# Engineering a nanobody against a GST N-terminal domain-containing protein

The target is a GST N-terminal domain-containing protein from Atopobiaceae.

Target sequence: MATANLELFFKPSCPYCHKVLSFMDANNIKLPLHDIEADEASRERLINEGGKRQVPCLFIDGTALYESNDIIEYLKKTFGASSTGEGEKDSSTSTGGSCTIGGGCSF

Starting nanobody, numbered sequentially rather than by an antibody scheme: EVQLVESGGGLVQAGGSLRLSCVASGISISTSLMAWYRQPPGNERDWVATITSKLIFYADSVKGRFTVSRDNAKNTLYLQMNSLEPEDTATYYCWDVYNEIWGQGTLVTVSS

Here is the predicted structure of the unmutated complex.
């Protein structure tokens, strides 16, 4: 059984966050969501506990997992979700992408 | 090979409307995660909107004025821009999130 405490940190302007959110929606995965632009406490928690200043970030029992493709792989394993979900044709040579908290996205 | 080609840019007066197109080849637009970005003169590229199969996300600065859509039969992504402002002047790009491919861009100039 998947009993880990999962929380997703994101910002609305991040296409890699949108990739993770779209995967979750396509597979009916519901997690607590933390918008780091709307909620200062969430931004501070990401900075202080995550170890990097970037999103998307999945906290797994308080331990940060970064990079959109790595997050999706974890969710796939944890929830038994299909690798052929929303937008499944990903780049297999990339761990995914991310966006910095105060800046642009890493492409 | 994946290619994205934007078109429809031009000169338009403030308050006007313009519709941009992004024609894709080498991928199916219906299953892609696509985004619109814009690069104002002398500035970095700014996110405008993202479209997935079920969801559409917009930047606050364009919400209510811009609409993203797609025509799967033509494999084309659209950006309908209404109530244009001088601040919307930029080169507009479509971007394939999965393949990390940019189009060449199309220039939009909004005169006051």
């Amino acid at each position: 059984m998947a009993t880990a405490n999962l929380e997703l940190f994101f910002k609305p302007s991040c296409p890699y966050c949108h990739k993770v959110l779209s995967f979750m929606d396509a597979n009916n995965i519901k997690l607590p969501l933390h918008d780091i632009e709307a909620d200062e406490a969430s931004r501070e928690r990401l900075i202080n506990e995550g170890g990097k200043r970037q999103v998307p970030c999945l906290f797994i029992d308080g331990t940060a997992l970064y990079e959109s493709n790595d997050i999706i792989e974890y969710l796939k394993k944890t929830f038994g979700a299909s690798s052929t979900g929303e937008g499944e044709k990903d780049s297999s040579t990339s761990t995914g992408g991310s966006c910095t908290i105060g800046g642009g996205c890493s492409f | 090979e994946v290619q994205l080609v934007e078109s429809g840019g031009g000169l338009v007066q403030a308050g006007g409307s313009l519709r941009l197109s992004c024609v894709a080849s080498g991928i199916s637009i219906s299953t892609s995660l696509m985004a619109w970005y814009r690069q104002p003169p002398g500035n970095e590229r700014d996110w405008v909107a993202t479209i997935t199969s079920k969801l559409i996300f917009y930047a606050d600065s364009v919400k209510g004025r811009f609409t993203v859509s797609r025509d799967n039969a033509k494999n084309t992504l659209y950006l309908q821009m209404n109530s244009l402002e001088p601040e919307d002047t930029a080169t507009y790009y479509c971007w394939d999130v999965y393949n990390e491919i940019w189009g060449q861009g199309t220039l939009v100039t909004v005169s006051s």

All structures and outcomes described here are computed predictions, not laboratory measurements.

## CDR2 and the target helix

Once F57D is made, the predicted interaction with the target is severely undermined. In the starting design, Phe57 of the binder's CDR2 packs against His18 on a target helix. With aspartate there, no reliable binding pose emerges. A small, charged side chain is probably a poor substitute for a broad aromatic face, and the starting design remains the current lead.

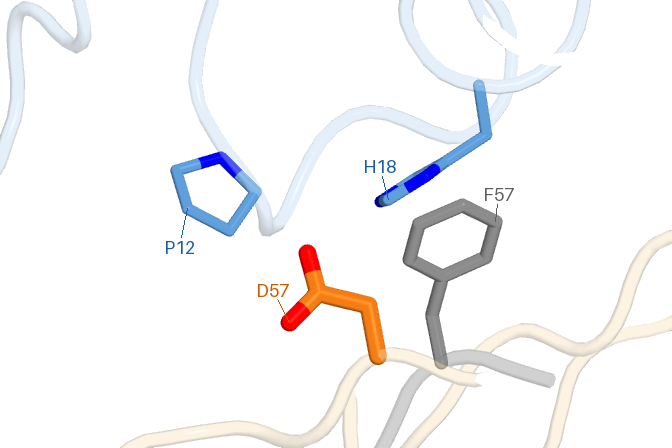
The F57D swap near target Pro12 and His18, with the old side chain in gray, the new one in orange and target residues in blue. Throughout, dashed lines are the polar contacts of just the one model drawn; a bond that most other predictions lack is treated as absent in the text.

It would seem that T50L leaves predicted affinity far lower. Thr50, also in CDR2, both packs against target His18 and hydrogen-bonds to it, whereas the leucine mutant cannot be placed on the target with confidence. Leucine is larger and has no hydroxyl, so it may crowd the histidine while denying it a polar partner. Thr50 stays.

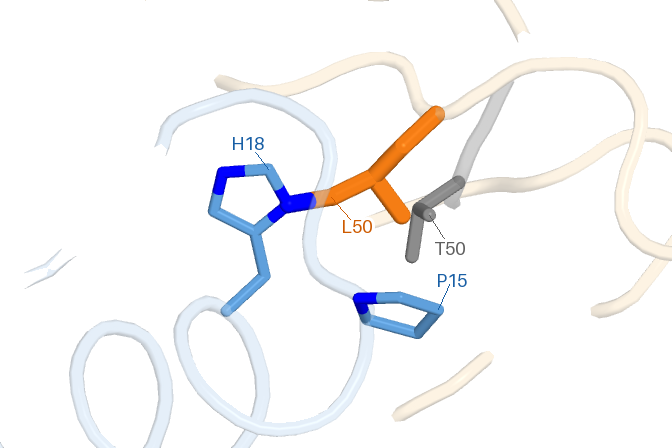
The T50L swap beside target Pro15 and His18.

Consider K54G. Relative to the current lead, the predicted affinity of this mutant is raised. Lys54 of CDR2 only grazes target Ala26 and Glu86, and glycine merely brushes Ser22. Elsewhere, the binder's Tyr98 gains a hydrogen bond to target Glu86. The local contacts explain little, although glycine's conformational freedom may help the loop settle. This mutant becomes the current lead.

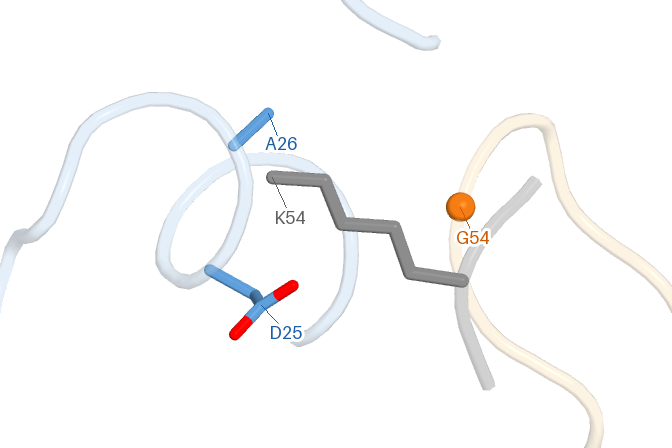
The K54G swap near target Asp25 and Ala26.

Together, F57Y and E100T render the binder less sticky toward the target in the model. Phe57 packs on target His18 and Leu21, but tyrosine keeps only Leu21. In CDR3, Glu100 hydrogen-bonds to target Tyr16, while the shorter threonine finds no stable partner. The binder also loses the packing of Tyr37 on Pro15 and of Trp95 on Tyr16, along with the hydrogen bond from Ser53 to Glu86. Either swap could be responsible, and neither is kept.

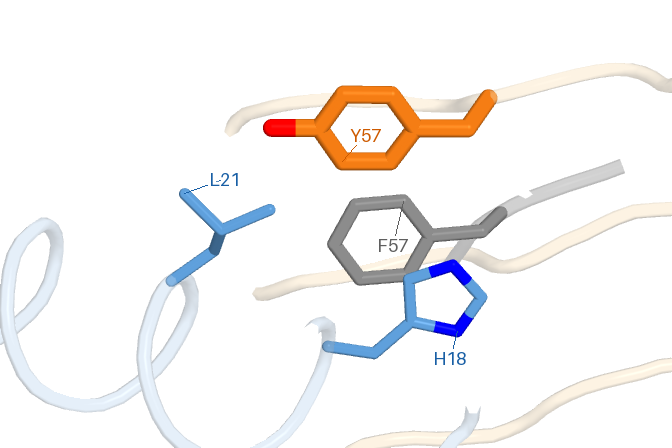
The F57Y swap with target His18 and Leu21.

## CDR1 and the edges of the site

Under T31S, predicted affinity holds about steady. Neither threonine nor serine at this CDR1 position makes a lasting contact with the target, so removing a methyl group presumably matters little. The current lead keeps Thr31.

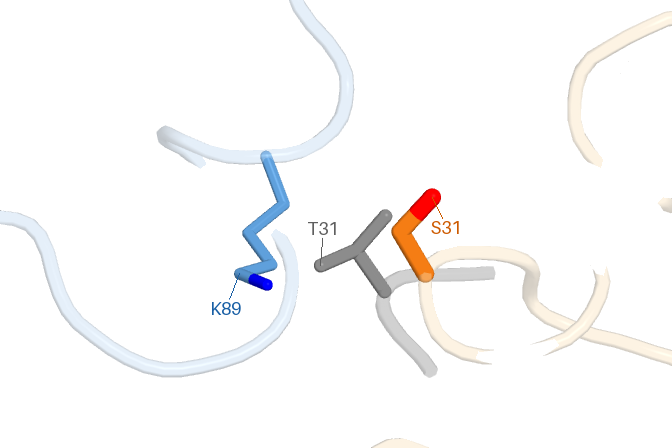
The T31S swap with target Lys89.

With the current lead as the baseline, the pair L55Q and Y98S keeps predicted affinity roughly level. Glutamine at CDR2 position 55 packs on target Asp25 as leucine does. In CDR3, Tyr98 lies against target Lys19, Glu86, Lys89 and Asp90 and hydrogen-bonds to Glu86. Serine gives up all of this, while the binder's Thr50 gains packing on Pro15. The tyrosine's contacts may be worth less than they appear, or other changes may offset their loss. The pair is not adopted.

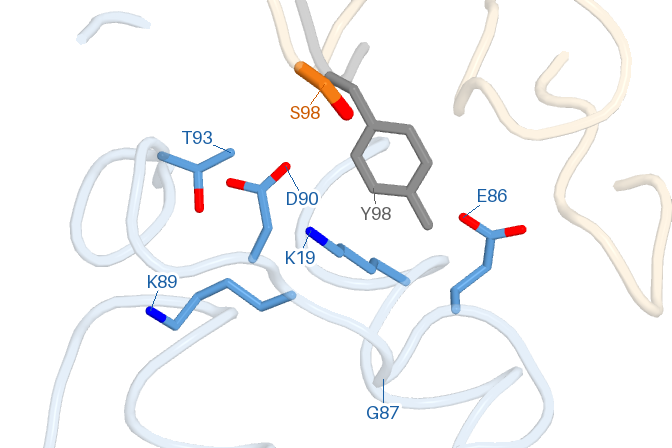
The Y98S swap with target Lys19, Glu86, Lys89 and Asp90.

Once L55I is made, the modelled interaction is weakened. Isoleucine still packs on target Asp25, but hydrogen bonds disappear elsewhere: from the binder's Thr52 to Ser22, and from its Ser53 and Tyr98 to Glu86. Unlike leucine and glutamine, isoleucine branches right beside the backbone, which may disturb the shape of CDR2. Leu55 is retained.

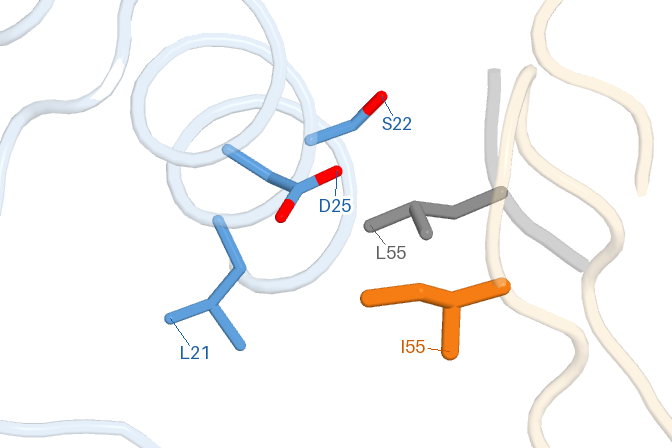
The L55I swap beside target Leu21, Ser22 and Asp25.

It would seem that combining T52G with Y98M leaves predicted affinity lower. Thr52 in CDR2 packs on target Ser22 and hydrogen-bonds to it, and glycine does neither. Methionine at binder position 98 keeps the packing on Lys19 but loses Glu86, Lys89 and Asp90. Since the earlier mutant with Ser98 tolerates losing those contacts, suspicion falls on Gly52, though its effect is not isolated. Both swaps are set aside.

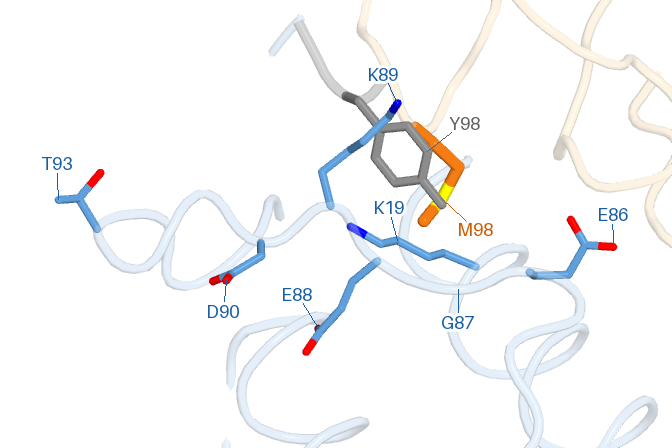
The Y98M swap with target Lys19 and the stretch from Glu86 to Asp90.

## CDR3 around Tyr16 and Lys19

Consider W95R. Relative to the current lead, predicted affinity is neither clearly raised nor lowered. Trp95 of CDR3 packs on target Pro15, Tyr16 and Phe107, whereas arginine only skims Cys105, and the binder shifts its pose. Its Leu33 moves from Lys19 to Pro15 and Tyr16, and its Thr50 gains Pro15. Meanwhile, binder Tyr37 leaves Pro15 and Tyr98 loses its hydrogen bond to Glu86. Other residues seem to cover the patch that tryptophan vacates, so an unchanged outcome can conceal a rearranged interface. The lead keeps Trp95.

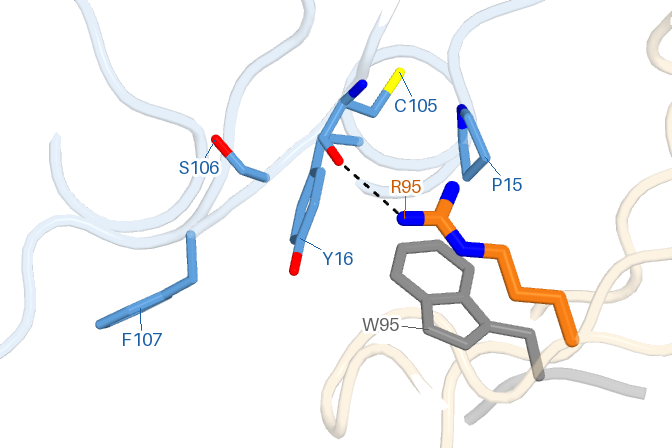
The W95R swap with target Pro15, Tyr16, Cys105 and Phe107.

In the model, N99L renders the binder about as sticky as before. Asn99 in CDR3 has no persistent target contact. Leucine reaches target Ser91, and the binder's Glu100 gains packing on Phe107. Both partners lie in the target's glycine- and serine-rich C-terminal stretch, which may be too mobile to reward extra packing. The swap is not carried forward.

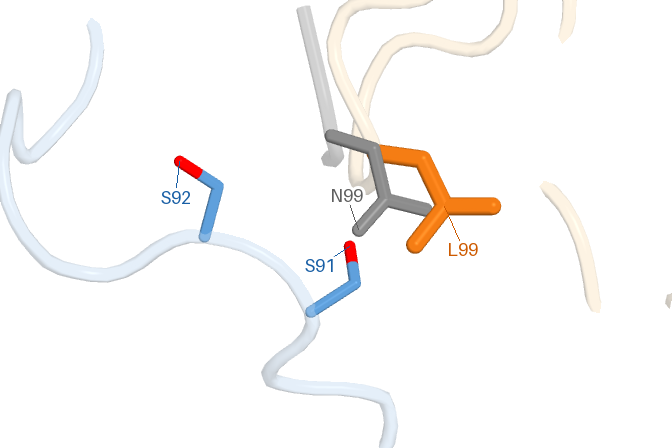
The N99L swap near target Ser91 and Ser92.

Under Y98D, predicted affinity goes up. Binder position 98 trades tyrosine's spread of contacts with target Lys19, Glu86, Lys89 and Asp90 for a salt bridge to Lys19. Pairing opposite charges at a lysine on the helix is plausibly worth more than laying a ring across charged side chains, and neither serine nor methionine can offer such a pairing. This mutant, carrying K54G and Y98D, becomes the current lead.

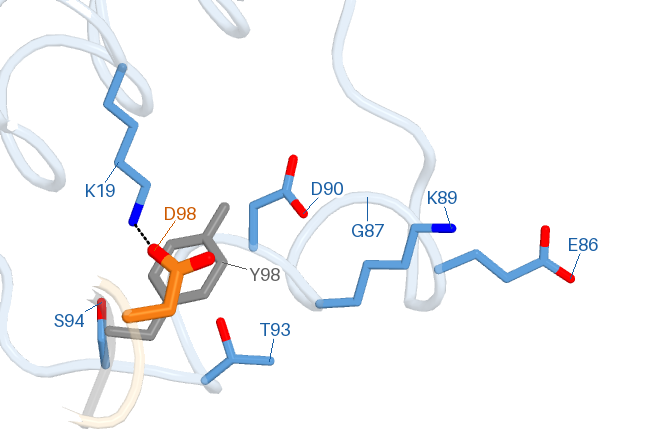
The Y98D swap with target Lys19, Glu86, Lys89 and Asp90.

With this new lead as the baseline, F57Y together with D98Y sharply lowers predicted affinity. The restored Tyr98 packs on target Lys19 and Lys89 and hydrogen-bonds to the backbone of Gly87, but the salt bridge is gone. The binder's Tyr57 keeps His18 and loses Leu21. Undoing Y98D should account for part of the drop. Yet both mutants containing Tyr57 fare worse, and neither holds His18 and Leu21 together, which suggests that the added hydroxyl fits poorly. The lead is unchanged.

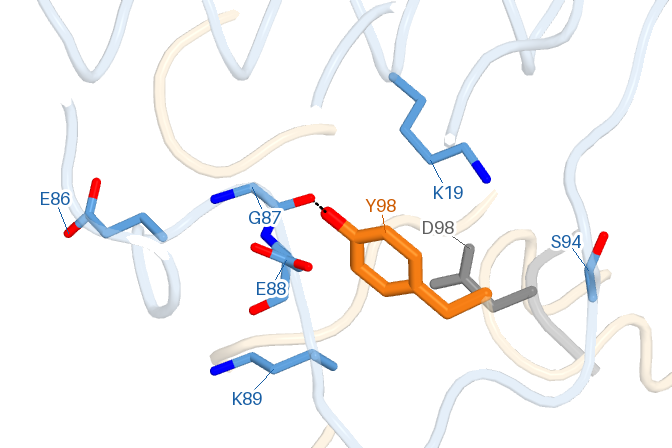
The D98Y swap with target Lys19, Gly87 and Lys89.

## CDR2 along His18, Ser22 and Asp25

Once T52Y and L55N are made, the predicted interaction is largely preserved. The binder's Tyr52 lacks threonine's hydrogen bond to target Ser22 but packs on both Ser22 and Lys19. Its Asn55 packs on Ser22 and hydrogen-bonds to Asp25, which leucine only rests against. Elsewhere, binder Leu33 gains Pro15 and Tyr16, Thr50 gains Pro15, and Trp95 loses Pro15. Gains and losses apparently balance, and the pair is not adopted.

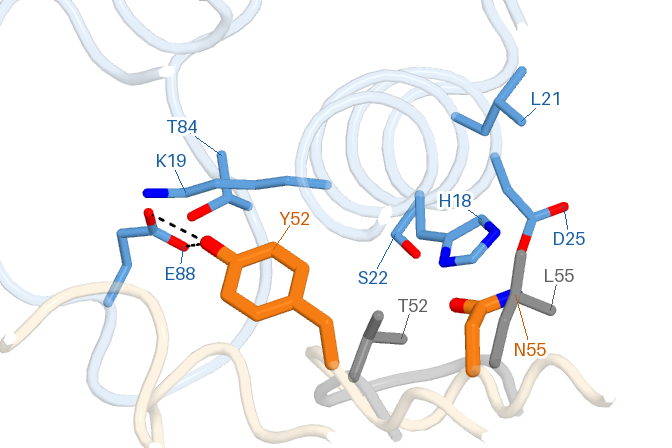
The T52Y and L55N swaps with target Lys19, Ser22 and Asp25.

It would seem that T50N with D98S leaves predicted affinity much lower. The swaps replace the binder residues that hydrogen-bond to target His18 and form the salt bridge with Lys19, and no dependable pose results. Their shares of the damage cannot be separated. Still, with both leucine and asparagine appearing in such mutants, position 50 may need threonine's particular shape as well as its polarity. Neither swap is kept.

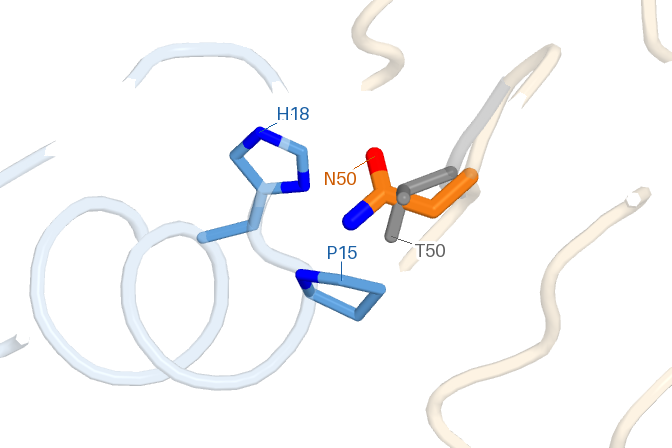
The T50N swap laid onto the earlier design's pose, beside target Pro15 and His18.

Consider T52K. Relative to the current lead, predicted affinity is lowered. Lysine still packs on target Ser22 but loses threonine's hydrogen bond. The mutant with Tyr52 also lacks that bond and holds level, so the loss may matter mainly when no new contacts make up for it. The binder keeps Thr52.

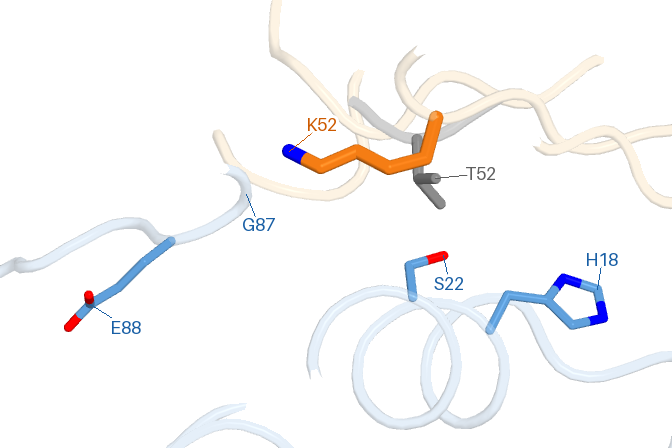
The T52K swap near target His18 and Ser22.

## CDR1 facing Lys19

Together, S30R and L33N render the binder stickier toward the target in the model. At CDR1 position 30, neither serine nor arginine makes sustained contact. Asn33 packs on target Lys19 as leucine does, while the binder's Thr50 gains packing on Pro15 and its Val97 on Lys19. A polar amide may be a better neighbor for the charged lysine, but neither swap is tested alone, so the credit belongs to the pair. Both enter the current lead.

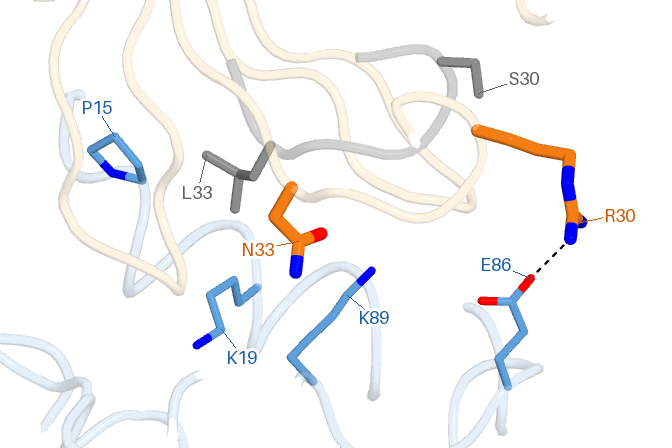
The L33N and S30R swaps with target Pro15, Lys19, Glu86 and Lys89.

Under N33K, predicted affinity goes down. The binder's Lys33 packs on target Lys19 just as asparagine does, so the contacts alone do not explain the result. Repulsion between the neighboring positive charges is a likely cause, and Asn33 stays.

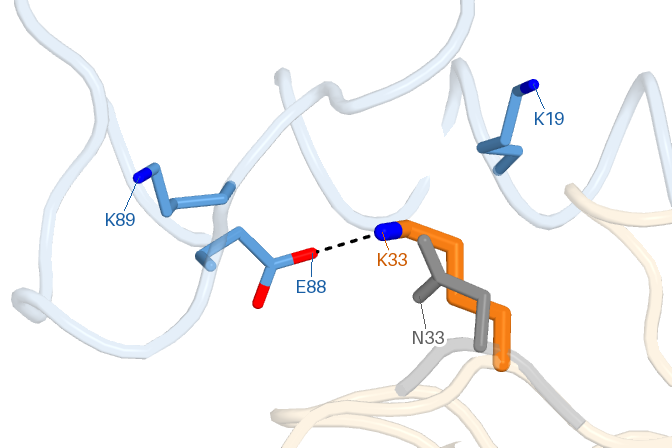
The N33K swap with target Lys19, Glu88 and Lys89.

## The assembled interface

The best design overall carries S30R, L33N, K54G and Y98D. It is predicted to bind far better than the starting nanobody, and its interface is modelled with confidence.

Final sequence: EVQLVESGGGLVQAGGSLRLSCVASGISIRTSNMAWYRQPPGNERDWVATITSGLIFYADSVKGRFTVSRDNAKNTLYLQMNSLEPEDTATYYCWDVDNEIWGQGTLVTVSS

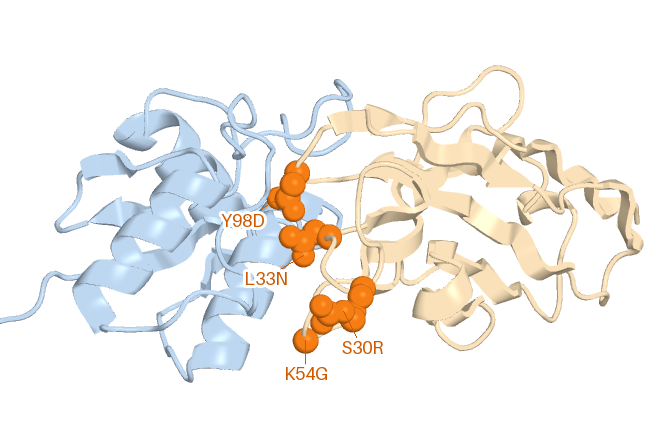
The whole final complex, with the target in pale blue, the binder in pale orange and side chains that differ from the start as orange spheres.

## What this target wants

The predictions favor a binder that covers the target's helical face from Pro15 to Asp25. At His18, they favor the small hydroxyl-bearing Thr50 and the nonpolar ring of Phe57, which also reaches Leu21. At Lys19, they favor the negative charge of Asp98, with neutral Asn33 alongside, an asparagine introduced together with Arg30. Thr52 supplies a hydrogen bond to Ser22, glycine is preferred over lysine at binder position 54, and Leu55 meets Asp25, where glutamine and asparagine also appear tolerable in paired swaps.

Target Pro15 and Tyr16 take mostly nonpolar packing from the binder's Trp95 and Val97, although Trp95 can be replaced by arginine with a shift in pose. Binder Ala35, Tyr37 and Trp47 add packing on Pro15, and Glu100 hydrogen-bonds to Tyr16.

The predictions argue against leucine at binder position 50, aspartate at 57, isoleucine at 55, and lysine at 33 or 52. Paired swaps also cast doubt on Asn50, Gly52, Tyr57 and Thr100. Extra contacts with the target's C-terminal stretch bring little predicted benefit compared with matching shape and charge along the helix.